Mutational analysis of a minibinder against the molybdopterin synthase catalytic subunit

The target was the catalytic subunit of molybdopterin synthase, an enzyme of molybdenum cofactor biosynthesis. The site spanned helices, strands and adjoining loops, and presented a mixture of aromatic, aliphatic and charged side chains.

Target sequence: MHEQIRPSFALSDAPLQVEALRQALEHPRAGAFASFEGWVRNHNDGRSVAGLRYEAYAALAQAEGQRVLDEAMTRFSILQAQCVHRVGELGIGEMAVWVGVSAAHRGAAFEACRFIIDEVKARVPIWKHEHYLEGDAGWLHPESQ

Starting minibinder, 63 residues: MEPLFRVERILVAEFRARFGVDPADLPDGTFNRQMGDQRVWAYYDPAEDPDRIDVIYPLAEKF

Co-folded model of the target and the binder:
């Protein structure tokens, strides 16, 4: 009989504290840990990006995100899972989303981590707006330099 | 600053007629359905307003 720790989906308007997030998923029965980090890139669709903004309908995002994690706990042999997504203004290189999974074995850890990020991206209502460098379109666009 | 989505609060009867689902039967008040090429979200909180449900209209790309 294993103890289940309730998984957690959260939105954060502050920078993610990765070491604390990872430490919370330590478990004496875990032989494996897998994580995913999504970062803000400096390019999108051939254009230079100065940053981006995320917005979410908070109550709905929380409910959908929690259901994804609950499904992961049911579908995969894992011990703990967590996902935190940023909202608000982010600069280049900032972490937008973190997913962590601890499990007895690596196969389930990897599979569940992949499932969580894929389903969060598909199902959780978070929208983004890139802030492009206005003049930089010419640097990345063949018709204007 | 432009919003990235818009919320329209409609009557539960209108939602039922439009989507064929009673908001009271939504799991955790959530609705998420692919309708053609568009995904539609909605959220029902009967404790706040039992007669209305929020429908979400995206104005930007999903993350």
């Amino acid at each position: 009989m294993h103890e289940q720790i309730r998984p957690s989906f959260a939105l954060s308007d502050a920078p993610l504290q990765v070491e604390a997030l990872r430490q919370a998923l330590e478990h004496p029965r875990a032989g494996a840990f897998a994580s995913f980090e999504g970062w803000v890139r400096n390019h999108n669709d051939g254009r230079s990006v100065a940053g981006l903004r995320y917005e979410a309908y908070a109550a709905l995002a929380q409910a959908e995100g929690q259901r994804v994690l609950d499904e992961a706990m049911t579908r995969f042999s894992i011990l703990q899972a967590q996902c935190v997504h940023r909202v608000g203004e982010l600069g280049i290189g900032e972490m937008a989303v973190w997913v962590g999974v601890s499990a007895a074995h690596r196969g389930a850890a990897f599979e569940a981590c992949r499932f969580i990020i894929d389903e969060v991206k598909a199902r959780v209502p978070i929208w983004k707006h890139e802030h492009y460098l206005e003049g930089d379109a010419g640097w990345l666009h063949p018709e204007s330099q | 600053m432009e919003p990235l989505f818009r919320v329209e609060r409609i009557l539960v009867a209108e939602f039922r007629a439009r989507f064929g689902v009673d908001p009271a039967d939504l799991p955790d008040g959530t609705f998420n359905r692919q309708m053609g090429d568009q995904r539609v979200w909605a959220y029902y909180d009967p404790a706040e307003d039992p007669d209305r449900i929020d429908v979400i209209y995206p104005l930007a790309e999903k993350f």

All structures and changes in binding were predicted computationally, and none was measured experimentally. Each candidate was made from, and compared with, the best design at that point, called the template. Mutations always refer to the binder, and target residues are identified as such.

1. L11->P, in the first strand, was predicted to strengthen binding and became part of the template. Neither residue made a lasting contact with the target. Elsewhere, binder I56 came to rest against target L60, while binder N32 and W41 lost their hydrogen bonds to the backbone of target R123. The benefit was presumably indirect, and the contacts did not establish its cause.

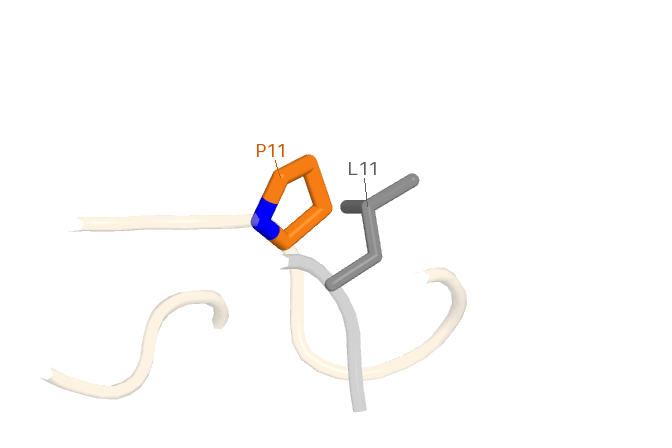
Close-up of L11->P, with the old side chain gray and the new one orange; target residues, blue in close-ups, are too distant to appear here. Each close-up shows one of several predicted models, with close polar atoms joined by dashes; the text goes by what most predictions agree on, which may be fewer bonds.

2. L4->S, in the N-terminal loop, was expected to reduce affinity sharply and was discarded. Leucine had nestled among target R53, E55, W127, K128 and H129. Serine kept the backbone hydrogen bond to target E55 and added a side-chain bond to it, but no longer reached the others. The new polar contact apparently could not replace the lost nonpolar packing.

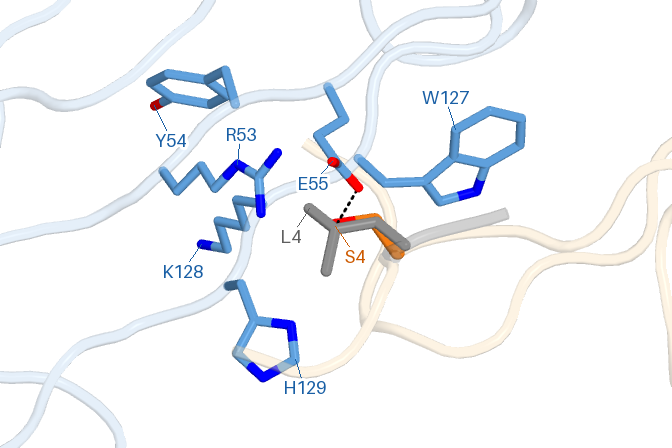
L4->S beside target R53, Y54, E55, W127, K128 and H129.

3. With Y43->I in the third strand, binding was predicted to weaken, so the template kept tyrosine. Its ring had covered target Y57, A59 and L60, where a loop meets a helix, whereas isoleucine touched only target Y57. Hydrophobicity alone seemed insufficient for this patch.

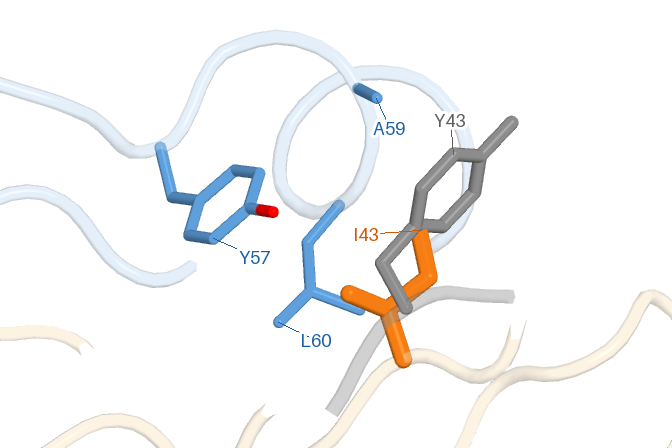
Y43->I with target Y57, A59 and L60.

4. T30->S, in the second strand, left predicted affinity essentially unchanged and was not adopted. Threonine had leaned on target L60 and hydrogen-bonded to target R67. Serine, which lacks the methyl group, gave up that packing but bonded to target E64 as well as R67. Binder I56 also left target L60, while binder N32 and R39 bonded to the backbone of target R123 and A122, respectively. Polar gains may have offset the nonpolar losses.

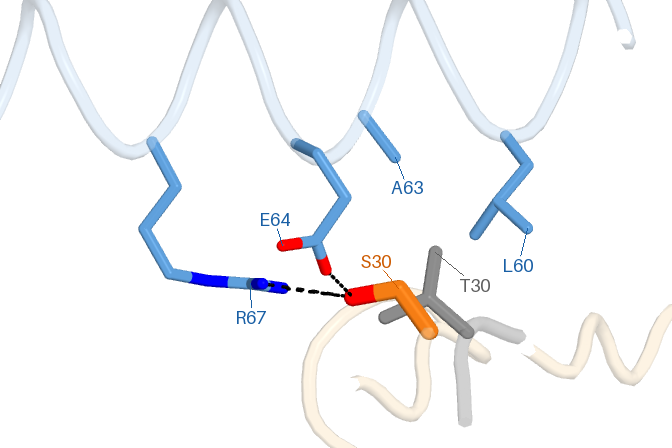
T30->S near target L60, A63, E64 and R67.

5. The loop mutation L4->E was predicted to weaken binding greatly, and leucine stayed. Glutamate formed a salt bridge with target R53 and a hydrogen bond with target H129, but lost leucine's contacts with target W127 and K128. It also brought a negative charge close to target E55. Repulsion and poorer nonpolar coverage probably outweighed the new pairings.

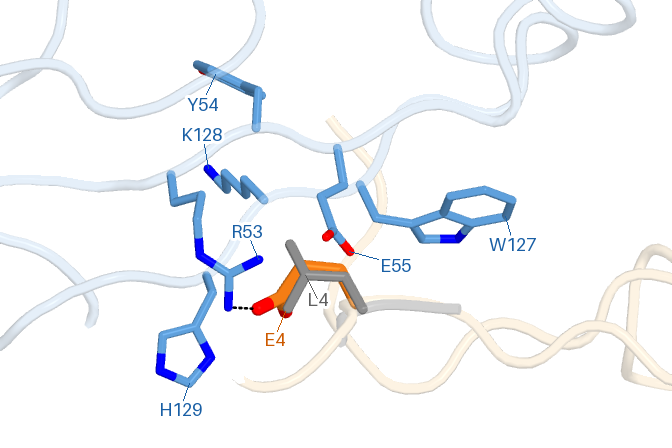
L4->E among target R53, E55, W127, K128 and H129.

6. At the C-terminus, F63->Y was expected to reduce affinity and was rejected. Phenylalanine had sat among target Y54, H85, V120, K121 and I126, with a backbone-to-backbone hydrogen bond to the last of these. Tyrosine lost all of this and only grazed target K128. The added hydroxyl may have been hard to accommodate in this largely nonpolar pocket, displacing the whole residue.

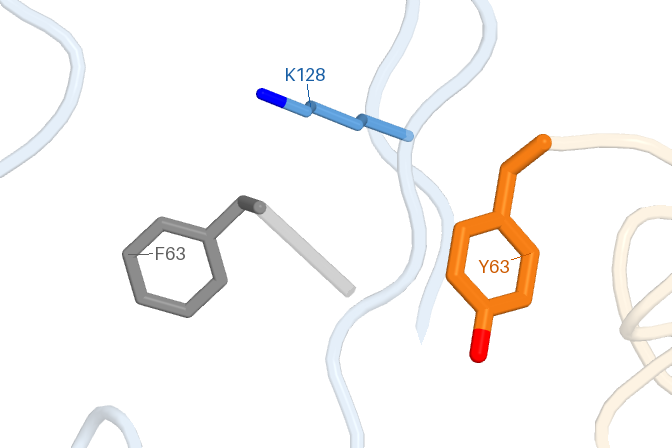
F63->Y near target K128, with the old binder superimposed on the new pose.

7. A large loss of affinity was predicted for P58->W, in the fourth strand, and proline was retained. Both residues lay against target W127, so the much larger indole found no additional partner. The contacts did not explain the loss, although crowding or a change in backbone shape was plausible.

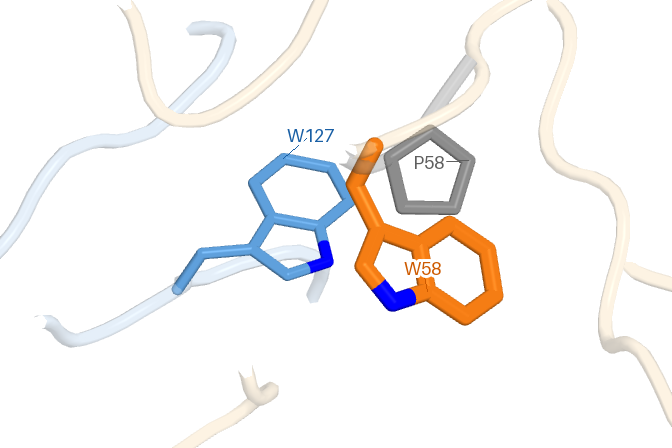
P58->W next to target W127.

8. V7->W, in the first strand, made no appreciable difference to predicted binding, and the template stood. Tryptophan contacted target Y57 as valine had, while binder L4 and E61 picked up contacts with target Y54 and K128, respectively. The position appeared to have room for a large ring without profiting from it.

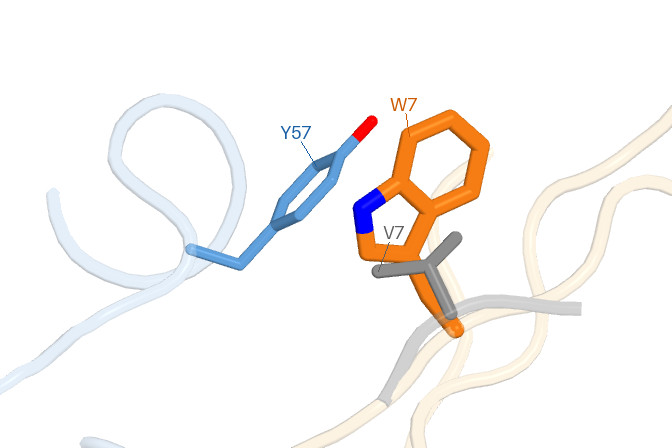
V7->W alongside target Y57.

9. L4->N was expected to reduce affinity severely and was set aside. Asparagine, close to leucine in size, still touched target E55, W127, K128 and H129, and added hydrogen bonds to the backbone of target R53 and W127. Burying an amide means stripping away its water, a cost these bonds may not have repaid. Together with serine and glutamate, it suggested that this loop position needed a nonpolar side chain.

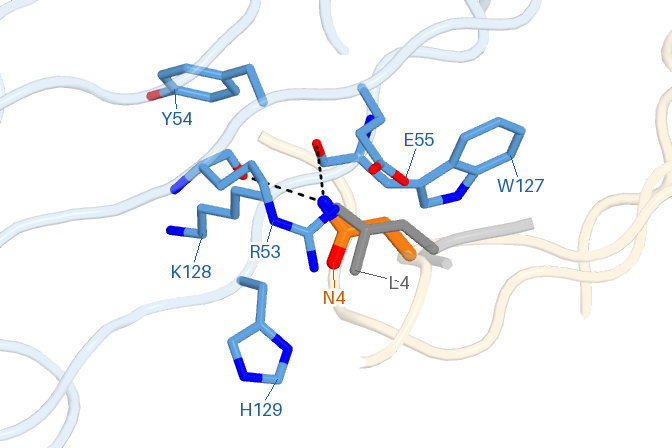
L4->N amid target R53, E55, W127, K128 and H129.

10. In the fourth strand, D54->M was predicted to weaken binding markedly and was not kept. Aspartate had both touched and hydrogen-bonded to target Y57. The methionine candidate could not be placed reliably on the target, so its contacts were unknown. A carboxylate is a good partner for a tyrosine hydroxyl, and losing that pairing offered a tentative explanation.

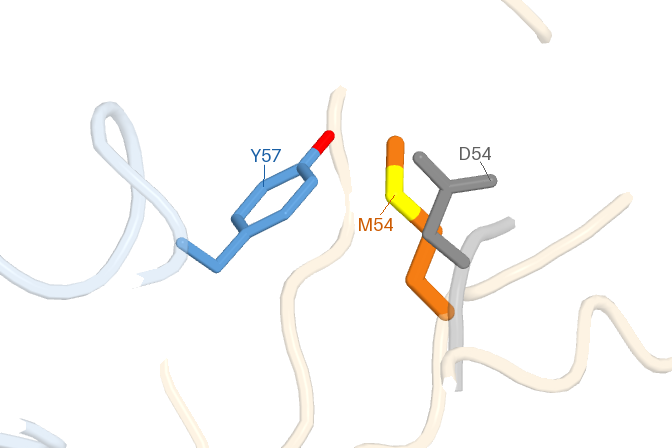
D54->M shown with target Y57.

11. A60->G, in the C-terminal loop, lowered the expected affinity, leaving the template as it was. Alanine and glycine alike only brushed target W127 and K128, so direct contacts did not account for the result. Glycine may have loosened the loop that presents the binder's last residues to the target.

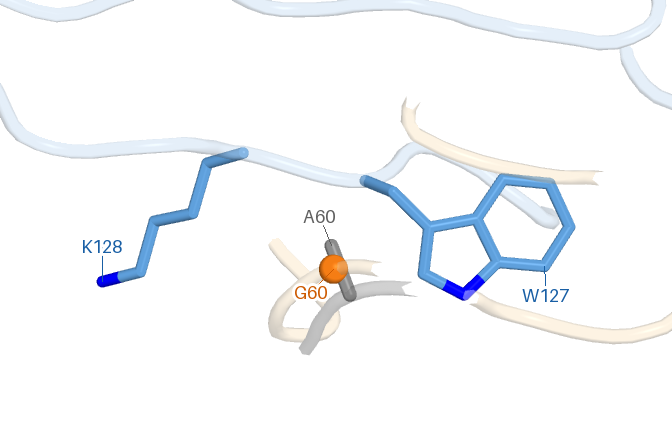
A60->G near target W127 and K128.

12. Weaker binding was predicted for Y43->H, which was not carried forward. Histidine maintained contact with target Y57 and L60 but not A59, and binder I56 lost its contact with target L60. The smaller, more polar ring probably covered this hydrophobic patch less well than tyrosine.

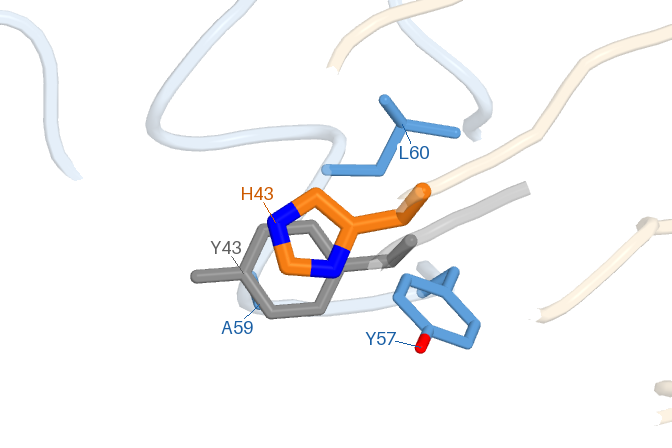
Y43->H beside target Y57, A59 and L60.

13. N32->Q, in the second strand, was expected to enhance affinity and joined L11->P in the template. Asparagine had made only glancing contact with target E64. Glutamine hydrogen-bonded to that residue and to the backbone of target R123. Its extra methylene apparently let the same amide group bridge these helical parts of the site.

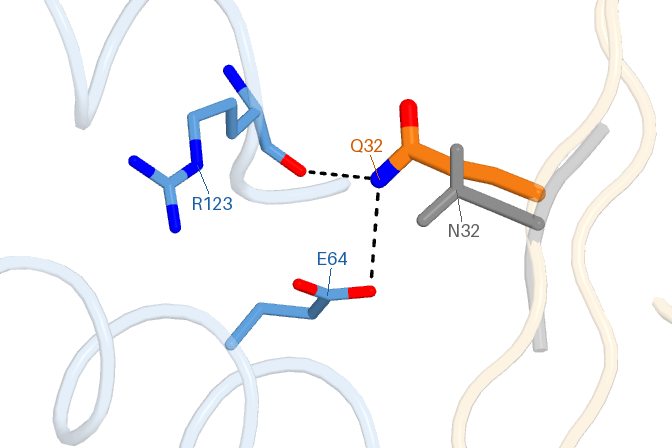
N32->Q with target E64 and R123.

14. W41->M, in the third strand, was predicted to weaken binding and was dropped. Methionine met target L60, P125 and W127 just as tryptophan had, although binder K62 lost its hydrogen bond to the backbone of target V124. A flexible chain may have fitted against the target's proline and indole rings less well than a flat aromatic group.

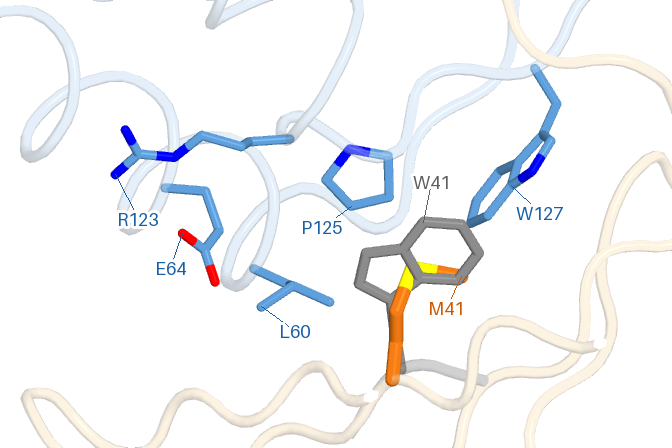
W41->M among target L60, E64, R123, P125 and W127.

15. At the same position, W41->Y was predicted to strengthen binding, and this candidate became the template. Tyrosine retained the packing against target L60, P125 and W127 and gained no new partner, so the contacts alone did not explain the improvement. A smaller aromatic group that still had a polar edge may have suited the space better.

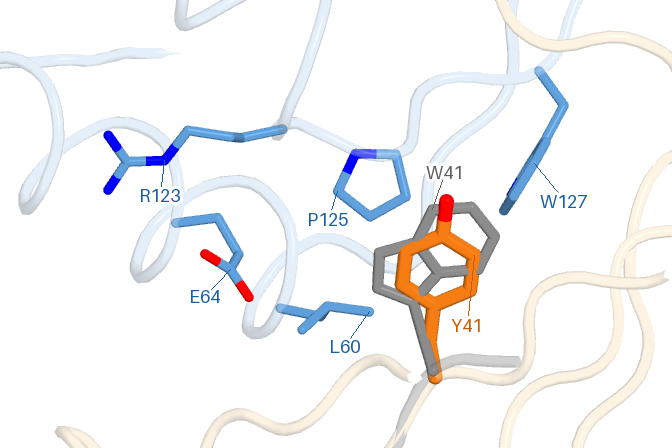
W41->Y among target L60, E64, R123, P125 and W127.

16. Truncating the terminal side chain by F63->A had little effect on expected affinity, and phenylalanine remained. Alanine no longer reached target H85, V120 or K121, but stayed against target Y54 and I126 and preserved the backbone hydrogen bond to the latter. Since tyrosine had lost that bond and fared worse, keeping the terminus seated seemed more important than filling the pocket.

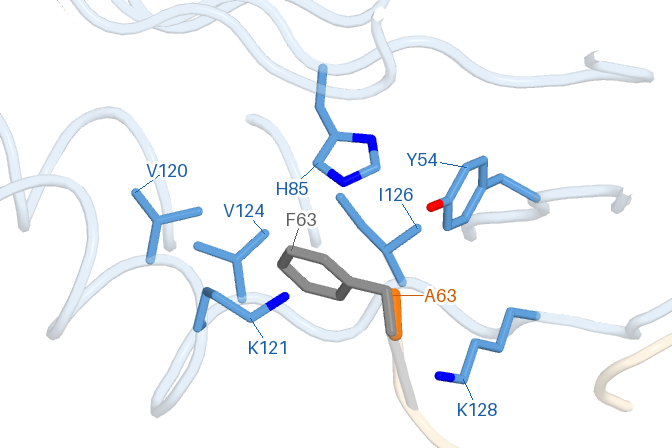
F63->A with target Y54, H85, V120, K121 and I126.

17. L4->P was predicted to weaken binding substantially and was rejected. Proline touched only target E55 and W127 and, having no amide hydrogen, lost the backbone bond to target E55. Nearby, binder E2 lost its backbone bond to target R53, and binder F5 its contact with target E55. Nonpolar character was evidently not enough without leucine's reach and backbone geometry.

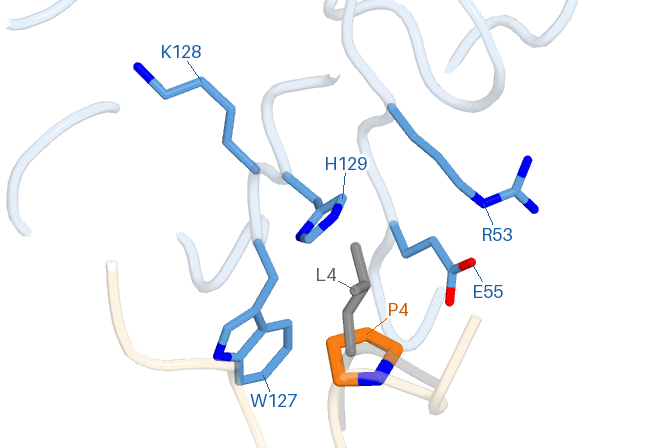
L4->P beside target R53, E55, W127, K128 and H129.

18. For Y43->V, the expected affinity fell steeply, and tyrosine was again retained. Valine still contacted target Y57, A59 and L60, so no missing partner explained the drop. Taken with isoleucine and histidine, the result suggested that the patch favored the broad surface of a tyrosine ring.

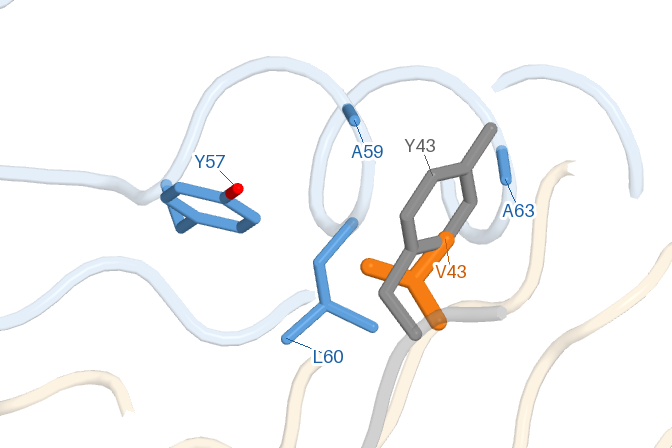
Y43->V near target Y57, A59, L60 and A63.

19. Y41->F was expected to reduce affinity and was not adopted. Both rings rested on target L60, P125 and W127. The mutation removed only the hydroxyl, which implicated that group, yet tyrosine had shown no hydrogen bond to the target. An effect on solvation or ring position was possible but unconfirmed.

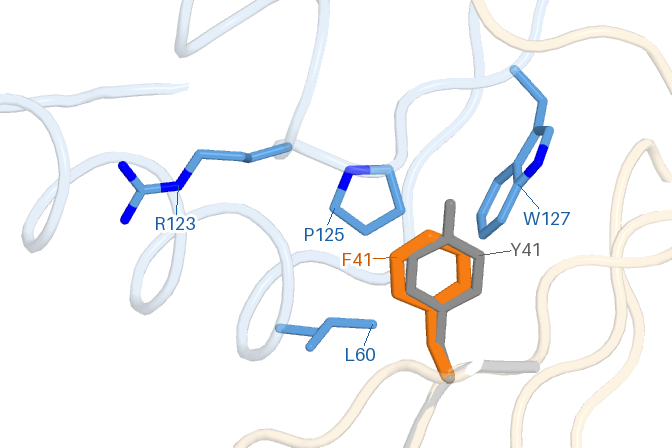
Y41->F with target L60, R123, P125 and W127.

The best design overall was candidate 15, carrying L11->P/N32->Q/W41->Y. It was predicted to bind far more strongly than the starting design, and its interface was modelled with confidence.

Final sequence: MEPLFRVERIPVAEFRARFGVDPADLPDGTFQRQMGDQRVYAYYDPAEDPDRIDVIYPLAEKF

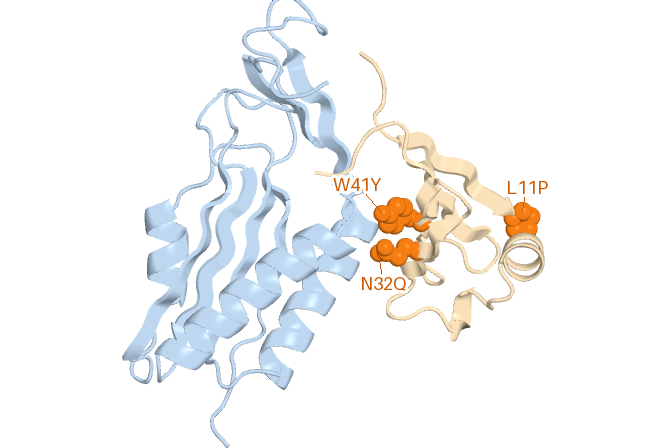
The final complex, with the target pale blue, the binder pale orange and the side chains that differ from the start as orange spheres.

The predictions favored a binder that covered the hydrophobic surface formed by target Y57, L60, P125 and W127 with closely matched side chains. Binder position 4 called for leucine, lying against target W127 and its neighbors with a backbone bond to target E55. Tyrosine was the best residue tried at binder positions 41 and 43. Around this core, the preferred polar groups were binder D54, paired with target Y57, and binder Q32, long enough to link target E64 with the backbone of target R123. Binder P11 was also favored, despite making no lasting target contact.

Binder position 7 tolerated tryptophan, position 30 serine, and position 63 alanine, which kept the backbone pairing with target I126. The predictions disfavored polar residues or proline at binder position 4, smaller side chains at 43, methionine or phenylalanine at 41, methionine at 54, tryptophan at 58, glycine at 60 and tyrosine at 63. At position 4 in particular, neither added hydrogen bonds nor a salt bridge made up for the loss of a well-fitted nonpolar side chain.